Binder design against an AAA domain-containing protein

The target, an AAA domain-containing protein or one domain of it: MIDRFISTYHRLIQSMRYKYHRYIYKQFNINNRLTGLIGPRGTGKTTLLLQFIKEQIDNKDECIYASIDNIYFSRHLLFDFVSELYENYGIKYYFFDEIHKYRHWNQELKNVYDSFPDIHIIFSGSSSMDLVKGAYDRHPSYSS

The starting design, an 80-residue minibinder: MSSEEFARMLRSVQERVPELAEYLLRRAREKAEGESEEGADDYVVKYTVVADEEDNLVLFNINVDLTPAARRRRARRRRQ

In silico complex, binder last:
Amino acid sequence: MIDRFISTYHRLIQSMRYKYHRYIYKQFNINNRLTGLIGPRGTGKTTLLLQFIKEQIDNKDECIYASIDNIYFSRHLLFDFVSELYENYGIKYYFFDEIHKYRHWNQELKNVYDSFPDIHIIFSGSSSMDLVKGAYDRHPSYSS
Amino acid sequence: MSSEEFARMLRSVQERVPELAEYLLRRAREKAEGESEEGADDYVVKYTVVADEEDNLVLFNINVDLTPAARRRRARRRRQ
């Protein structure tokens, strides 16, 4: 299953042809540990992520793009995905599209950030995304 | 997207990013308290929010990192 993400990533960056530099594109800074790109559907967030990878990431073998809307994430934690890629593929730059589709993304991003301090995470989300809501209500000692 | 809708989106991000940044800083401090090399006060959070109304996009950055002084102390220890 990881191999399919890698194959899809390579196909997407190889087929990426958009070259216009939008204002927001120029504001990306890969040196930060966490970056979020927020906006409604149809604003070109996926293109911006792929364009940045294609034009600005020197070693593309250290980078991955993944849509969080993939069925894989209904059965696997984001942490497990990152752990496999970090440890077995040397991936350091993680581009997660549609992170709002992942129910506990806040908690999972925190777990990833604390465990792999040398990685960079860039994600996209919808305009209705709650960046800090409800990420911790699955904690068993809380209320139920 | 109307200017009013964009303003609501931007305000939502501006309100939530500091909360997320403070949460991430707190967790980094808690981890440092369990490890003796860096203290809780050695960490700083920085964030920016960039608005692009023409394209209906907001970009934010959050980084939790060691202070410059703490980085220099860690670098000296690693060279020994």
């Amino acid at each position: 299953m990881i191999d399919r993400f890698i194959s899809t990533y390579h196909r997407l960056i190889q087929s990426m042809r958009y070259k216009y530099h939008r204002y927001i594109y120029k504001q990306f800074n890969i040196n930060n540990r966490l970056t979020g790109l927020i906006g409604p559907r149809g604003t070109g967030k996926t293109t911006l992520l792929l364009q940045f990878i294609k034009e600005q990431i020197d070693n593309k073998d250290e980078c991955i793009y993944a849509s969080i809307d993939n069925i894989y994430f209904s059965r696997h934690l984001l942490f497990d995905f990152v752990s496999e890629l970090y440890e077995n593929y040397g991936i350091k730059y993680y581009f997660f599209d549609e992170i709002h589709k992942y129910r506990h993304w806040n908690q999972e991003l925190k777990n990833v950030y604390d465990s792999f301090p040398d990685i960079h995470i860039i994600f996209s989300g919808s305009s209705s995304m709650d960046l800090v809501k409800g990420a911790y209500d699955r904690h068993p000692s809380y209320s139920s | 997207m109307s200017s009013e809708e964009f303003a609501r989106m931007l305000r939502s991000v501006q309100e939530r990013v500091p909360e997320l940044a403070e949460y991430l800083l707190r967790r980094a401090r808690e981890k440092a308290e369990g490890e003796s090399e860096e203290g809780a006060d050695d960490y700083v959070v920085k964030y920016t929010v960039v608005a692009d109304e023409e394209d209906n996009l907001v970009l934010f950055n959050i980084n939790v990192d060691l202070t410059p002084a703490a980085r220099r102390r860690r670098a000296r220890r690693r060279r020994q």

The site centers on the target strand from Leu34 to Ile38. The binder's second strand pairs with it through backbone hydrogen bonds from Val58, Phe60 and Ile62. On one side, binder residues 50 to 59 meet target Arg22, Tyr23, Ile24 and Gln27. On the other, the binder's first helix lies against target Lys110 and the loop carrying Leu131 and Val132. The structures and binding effects described here may be plausible, but all are computed and none is measured.

Round 1 changes the starting design by three replacements: Tyr23 to Phe, Asp52 to Met and Phe60 to Ser. The modelled interaction gets much weaker, and the start remains the running best. Binder Tyr23 had rested on target Lys110, Asp52 had hydrogen bonded to the backbone of target Ile24, and Phe60 had packed against target Gly36, Ile38, Phe123 and Leu131. The variant cannot be placed reliably, so its contacts are unknown. A small polar serine would leave that hydrophobic patch unfilled, a likely cause, though the other replacements may contribute.

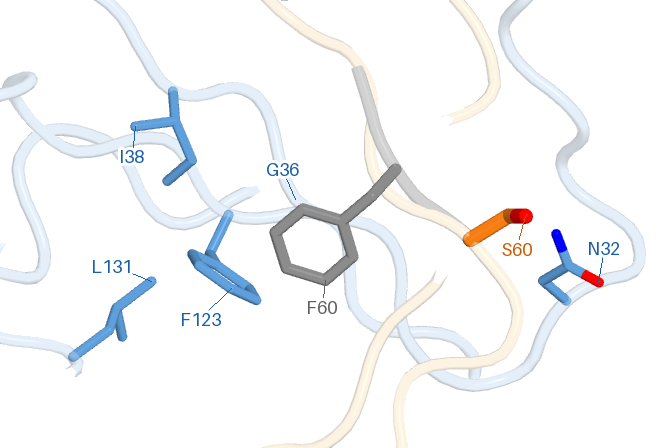
Binder Phe60 to Ser near target Gly36, Ile38, Phe123 and Leu131, with the old side chain gray, the new one orange and target residues blue. Only one of the repeated predictions is pictured each time, with dashes for its possible hydrogen bonds; only those that persist from model to model count as bonds in the text.

Round 2 tries Arg16 to Leu, Leu24 to Gln and Leu59 to Phe, and the modelled interaction stays about the same. None is kept. In the first helix, Leu16 holds on to target Leu131 and trades Val132 for Trp105, while Gln24 touches target Tyr113 instead of Lys110. On the strand, Phe59 meets the same target residues as leucine did: Ile24, Gln27, Phe28, Thr35 and Leu37. This mostly nonpolar pocket seems to admit a ring without rewarding it.

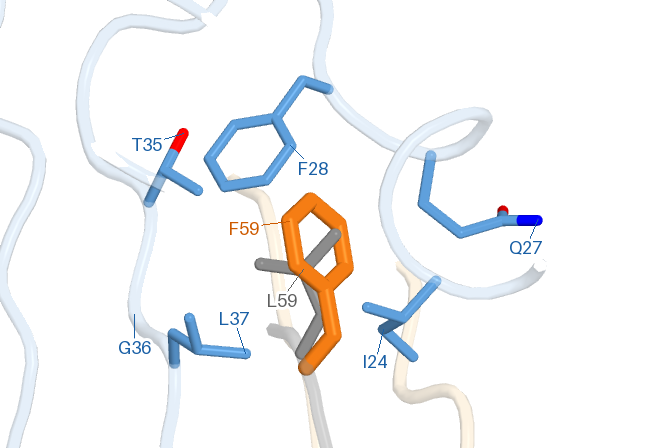
Binder Leu59 to Phe among target Ile24, Gln27, Phe28, Thr35 and Leu37.

With Arg16 to Gln and Gly39 to Lys in round 3, the modelled interaction gets stronger, and this design becomes the running best. Arginine had only packed against target Leu131 and Val132. Glutamine lies against target Asp130 and Leu131 and hydrogen bonds to the backbone of Met129 and Leu131. An amide suits a loop with free backbone groups, offering bonds that the leucine tried earlier cannot make. Binder residue 39, in a loop, has no lasting target contact before or after. Gln16 is thus the likelier source of the gain, but it is not tested alone.

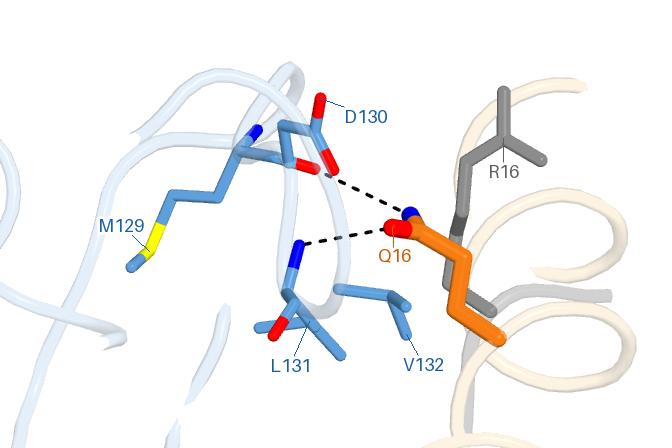
Binder Arg16 to Gln beside target Met129, Asp130, Leu131 and Val132.

Round 4 pairs Ala51 to Gly with Leu59 to Met. The modelled interaction holds level, and neither is carried forward. Residue 51, in the binder's first strand, only grazes target Tyr23 in either form. Met59 keeps target Ile24, Gln27, Phe28 and Thr35 but loses Leu37. With leucine, phenylalanine and methionine faring alike, the pocket appears flexible about the shape of its hydrophobic occupant.

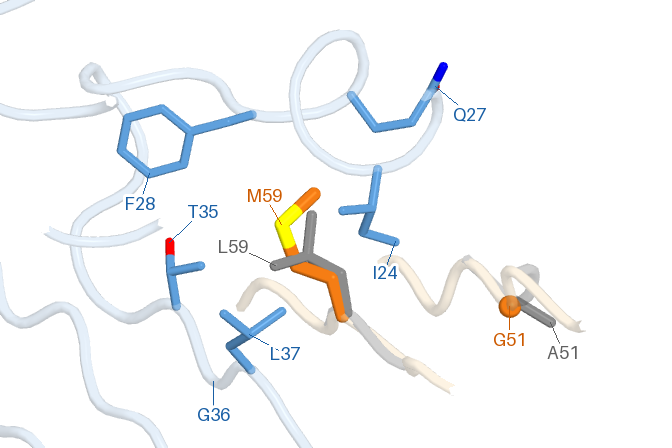
Binder Leu59 to Met and Ala51 to Gly, with target Ile24, Gln27, Phe28, Thr35 and Leu37.

In round 5, Val50 to Thr, Asp55 to His and Ile62 to Gln together make the modelled interaction far weaker, and all are discarded. Val50 had covered target Tyr23 and Gln27, Asp55 had formed a salt bridge with target Arg22, and Ile62 had both paired with and packed on target Leu34. No trustworthy arrangement emerges for the variant. Histidine removes the negative charge, and glutamine puts a polar group where a branched, strand-favoring side chain met a leucine. Either could be costly, and the round does not separate the three.

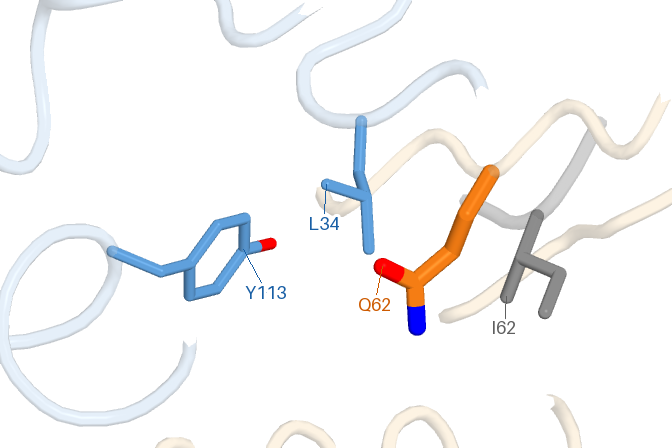
Binder Ile62 to Gln near target Leu34 and Tyr113.

Round 6 makes two replacements in the second strand, Phe60 to Leu and Ile62 to Pro. The modelled interaction weakens sharply, so the running best stands. The original residues form backbone hydrogen bonds with target Gly36 and Leu34, and the variant has no dependable bound structure to compare. Proline lacks a backbone NH and fits poorly within a strand, so it probably disrupts the pairing. Leucine may also fill the patch at target Phe123 less well, but that cannot be judged separately.

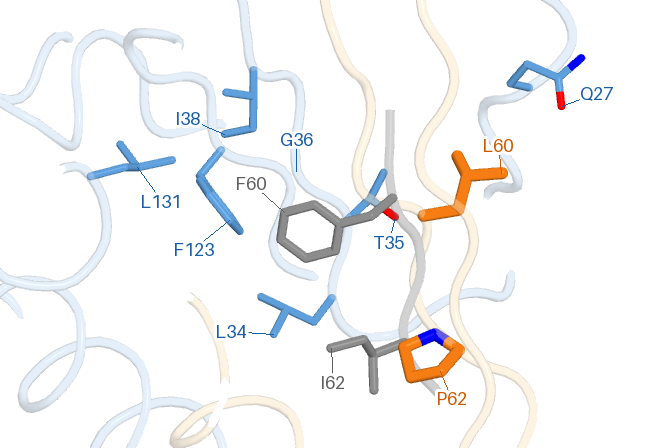
Binder Phe60 to Leu and Ile62 to Pro, with target Leu34, Gly36, Ile38, Phe123 and Leu131.

Leu24 to Phe and Arg27 to Gln, in round 7, leave the modelled interaction essentially unchanged and are not adopted. In the running best, binder Leu24 touches target Tyr113 and Arg27 forms a salt bridge with target Asp114. Phe24 reaches further, adding target Leu34, Leu109 and Lys110. Gln27 gives up the salt bridge and rests on Lys110, while binder Gln16 loses its bond to target Met129. Extra packing may be offsetting lost polar contacts.

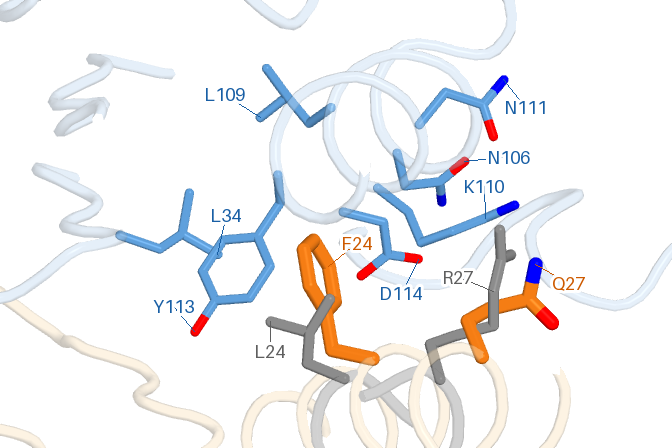
Binder Leu24 to Phe and Arg27 to Gln, with target Leu34, Leu109, Lys110, Tyr113 and Asp114.

Round 8 combines Leu20 to Tyr, Arg27 to Met and Asp55 to Thr. The modelled interaction is again about level, and the running best stays. Tyr20, in the first helix, packs on target Leu34, Leu131 and Val132, which leucine only brushed, but binder Phe60 loses touch with target Ile38. Met27 still lies against target Asp114, without a salt bridge, and Thr55 swaps the salt bridge to target Arg22 for a hydrogen bond. Neither charge pair looks indispensable, at least in this combination.

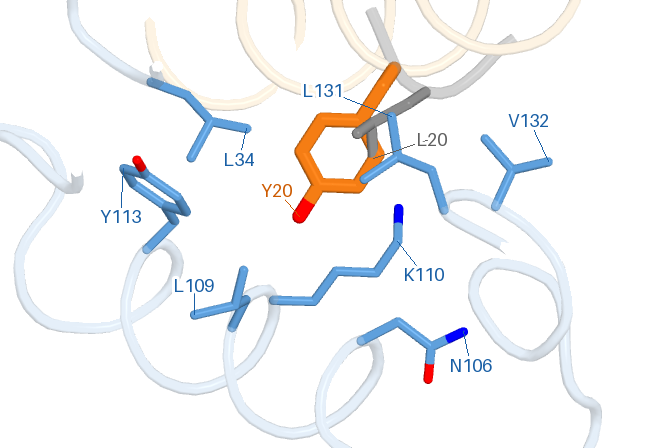
Binder Leu20 to Tyr near target Leu34, Lys110, Leu131 and Val132.

Round 9 brings Tyr23 to Glu, Ala40 to Pro and Asn61 to Thr. The modelled interaction gets stronger, and all three enter the new running best. Binder Glu23 packs on target Lys110 as tyrosine did, and binder Leu20, Leu24 and Arg27 now pack on that lysine too. A negative charge plausibly suits this spot, although no salt bridge from Glu23 is seen. Thr61 stays against target Asn32 but lacks asparagine's hydrogen bonds to Asn32 and Thr35. Threonine favors strands, and Pro40, which has no steady contact with the target, may stiffen its loop, so both could help by shaping the binder. The credit belongs to the set.

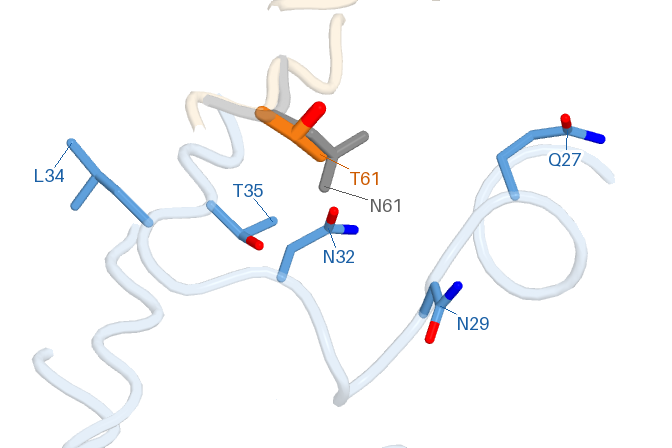
Binder Asn61 to Thr beside target Asn32 and Thr35.

Round 10 tests Glu15 to Arg and Glu33 to Leu, with no appreciable change in the modelled interaction, and both are dropped. These first-helix positions make no sustained contact with the target in either form, which probably explains why reversing one charge and removing another matters so little.

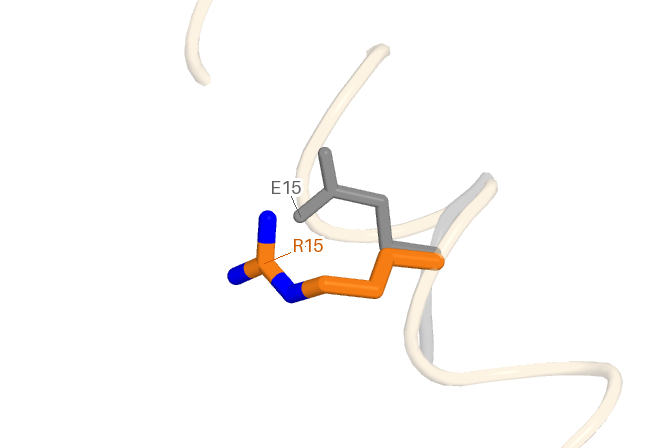
Binder Glu15 to Arg, with no target residue close enough to draw.

In round 11, Glu15 to Arg returns alongside Val50 to Thr. The modelled interaction stays where it was, as does the running best. Arg15 again engages nothing, and Thr50, similar in shape to valine, keeps the packing on target Tyr23 and Gln27. That tolerance suggests the loss in round 5 came mainly from His55, Gln62 or both.

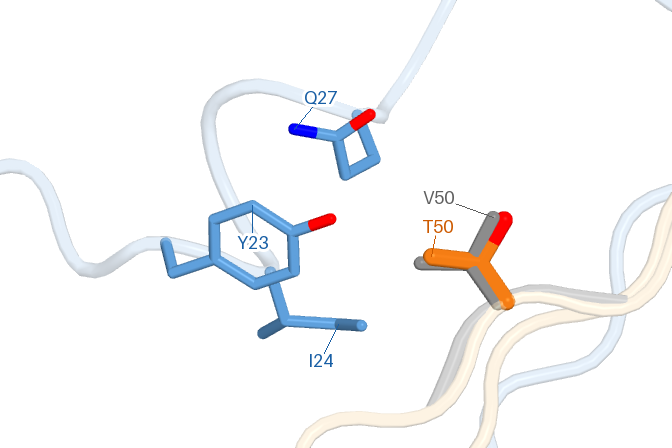
Binder Val50 to Thr against target Tyr23, Ile24 and Gln27.

Gly34 to Ser, Tyr43 to Trp and Arg78 to Ala make up round 12. The modelled interaction is much as before, and none is retained. They sit in the binder's first helix, first strand and second helix respectively, and neither the old nor the new side chains settle against the target.

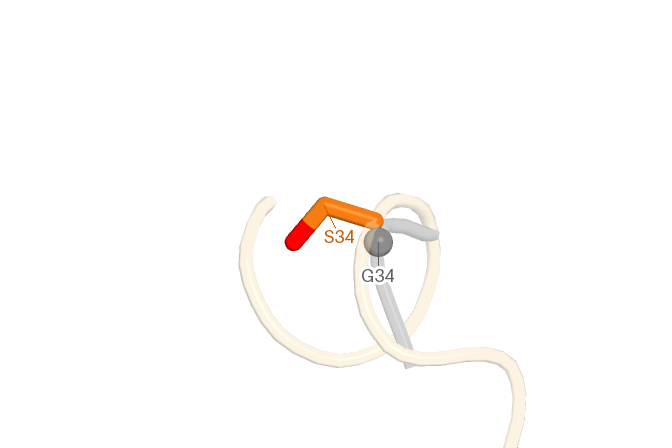
Binder Gly34 to Ser, with no target residue within drawing range.

Round 13 takes Glu33 to Leu, Ala51 to Gly and Arg77 to Leu. Here the modelled interaction shows no real shift, and the set is left behind. Residue 51 still only skims target Tyr23, and the two helical leucines, like the charged residues they replace, find no target surface to bury.

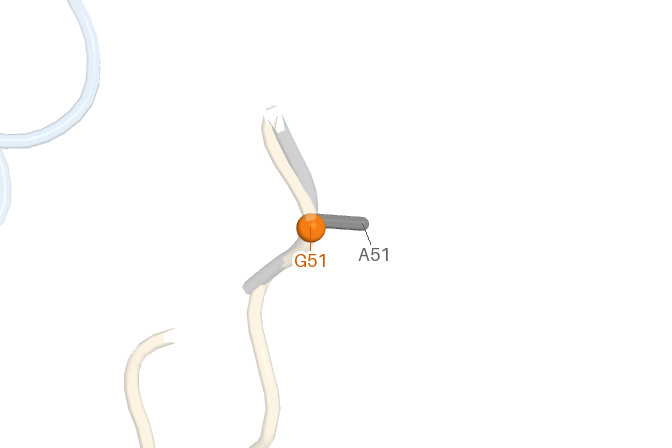
Binder Ala51 to Gly, with no target residue near enough to show.

After Glu37 to Asn and Val50 to Thr in round 14, the modelled interaction remains comparable, so the running best is kept. Binder loop residue 37 has no regular partner on the target either way. Thr50 holds target Tyr23 but this time loses Gln27, suggesting that the latter contact contributes little.

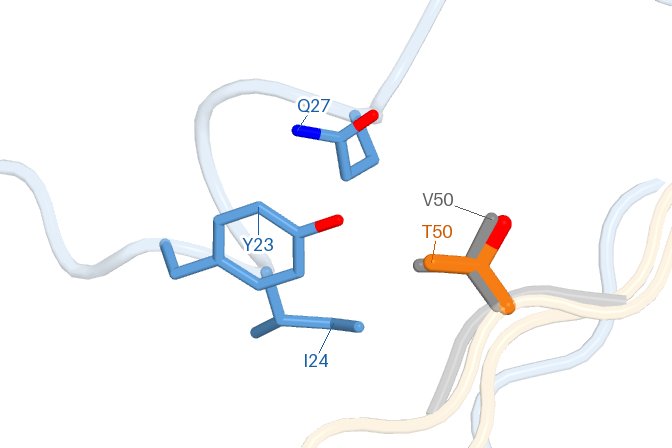
Binder Val50 to Thr beside target Tyr23, Ile24 and Gln27.

Round 15 applies Lys31 to Gln, Val50 to Thr and Leu66 to Pro. The modelled interaction neither strengthens nor weakens noticeably, and nothing is carried forward. Lys31, in the first helix, had hydrogen bonded to the backbone of target Asp114, which the shorter glutamine hardly reaches. Thr50 again packs on target Tyr23. Residue 66 lies beyond the stretch that pairs with the target, which may be why a proline is tolerated here.

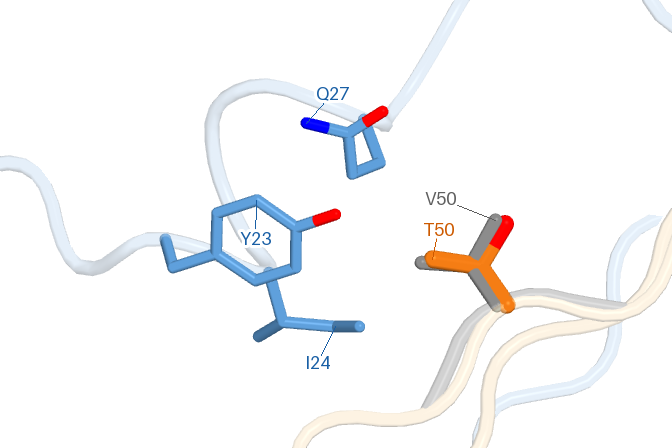
Binder Val50 to Thr, shown with target Tyr23, Ile24 and Gln27.

Round 16 replaces Glu22 with Gln and Arg77 with Leu, leaving the modelled interaction about the same, and neither is adopted. Both helical positions lack a stable target contact before and after, so their charges seem to count for little.

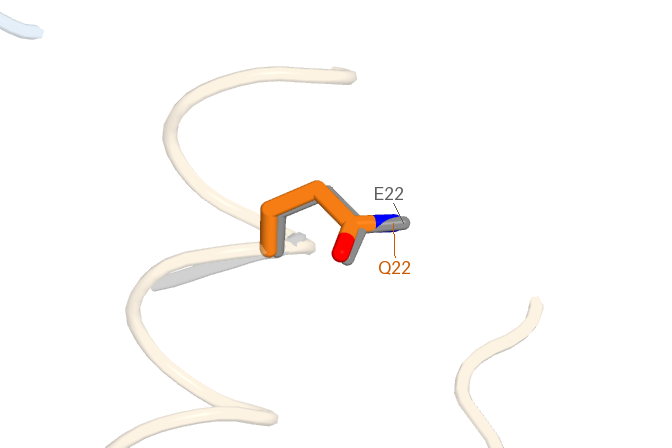
Binder Glu22 to Gln, with no target residue close enough to appear.

The overall best is the round 9 design, whose modelled interaction is stronger than that of the start and whose interface is predicted with confidence. It carries Arg16 to Gln, Tyr23 to Glu, Gly39 to Lys, Ala40 to Pro and Asn61 to Thr.

Its sequence: MSSEEFARMLRSVQEQVPELAEELLRRAREKAEGESEEKPDDYVVKYTVVADEEDNLVLFTINVDLTPAARRRRARRRRQ

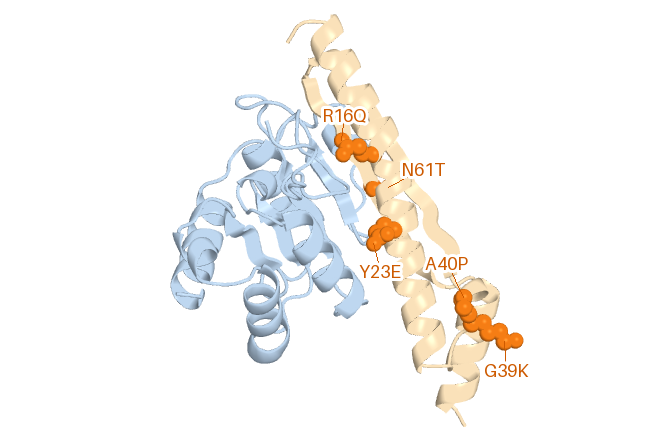
The whole final complex, with the target pale blue, the binder pale orange and side chains that differ from the start as orange spheres.

The predictions favor a binder built around an unbroken strand, with residues 58, 60 and 62 pairing with target Ile38, Gly36 and Leu34. They favor keeping Phe60 in the patch formed by target Ile38, Phe123 and Leu131, and Ile62 against target Leu34. Position 59 takes any of several sizeable hydrophobic side chains, position 50 a small branched one, and position 55 aspartate or a hydrogen bonding threonine facing target Arg22. In the first helix, the favored design has an amide at 16 for the backbone of the target's Met129 loop and an acid at 23 near target Lys110. These, like Thr61, arrived with other replacements.

The main thing to avoid is disturbing Phe60 or Ile62: every variant that does so is predicted to bind far more weakly, though each carries more than one replacement. Larger rings at 20, 24 or 59 bring no net predicted gain in the combinations tried, and rounds confined to positions outside the interface make little difference.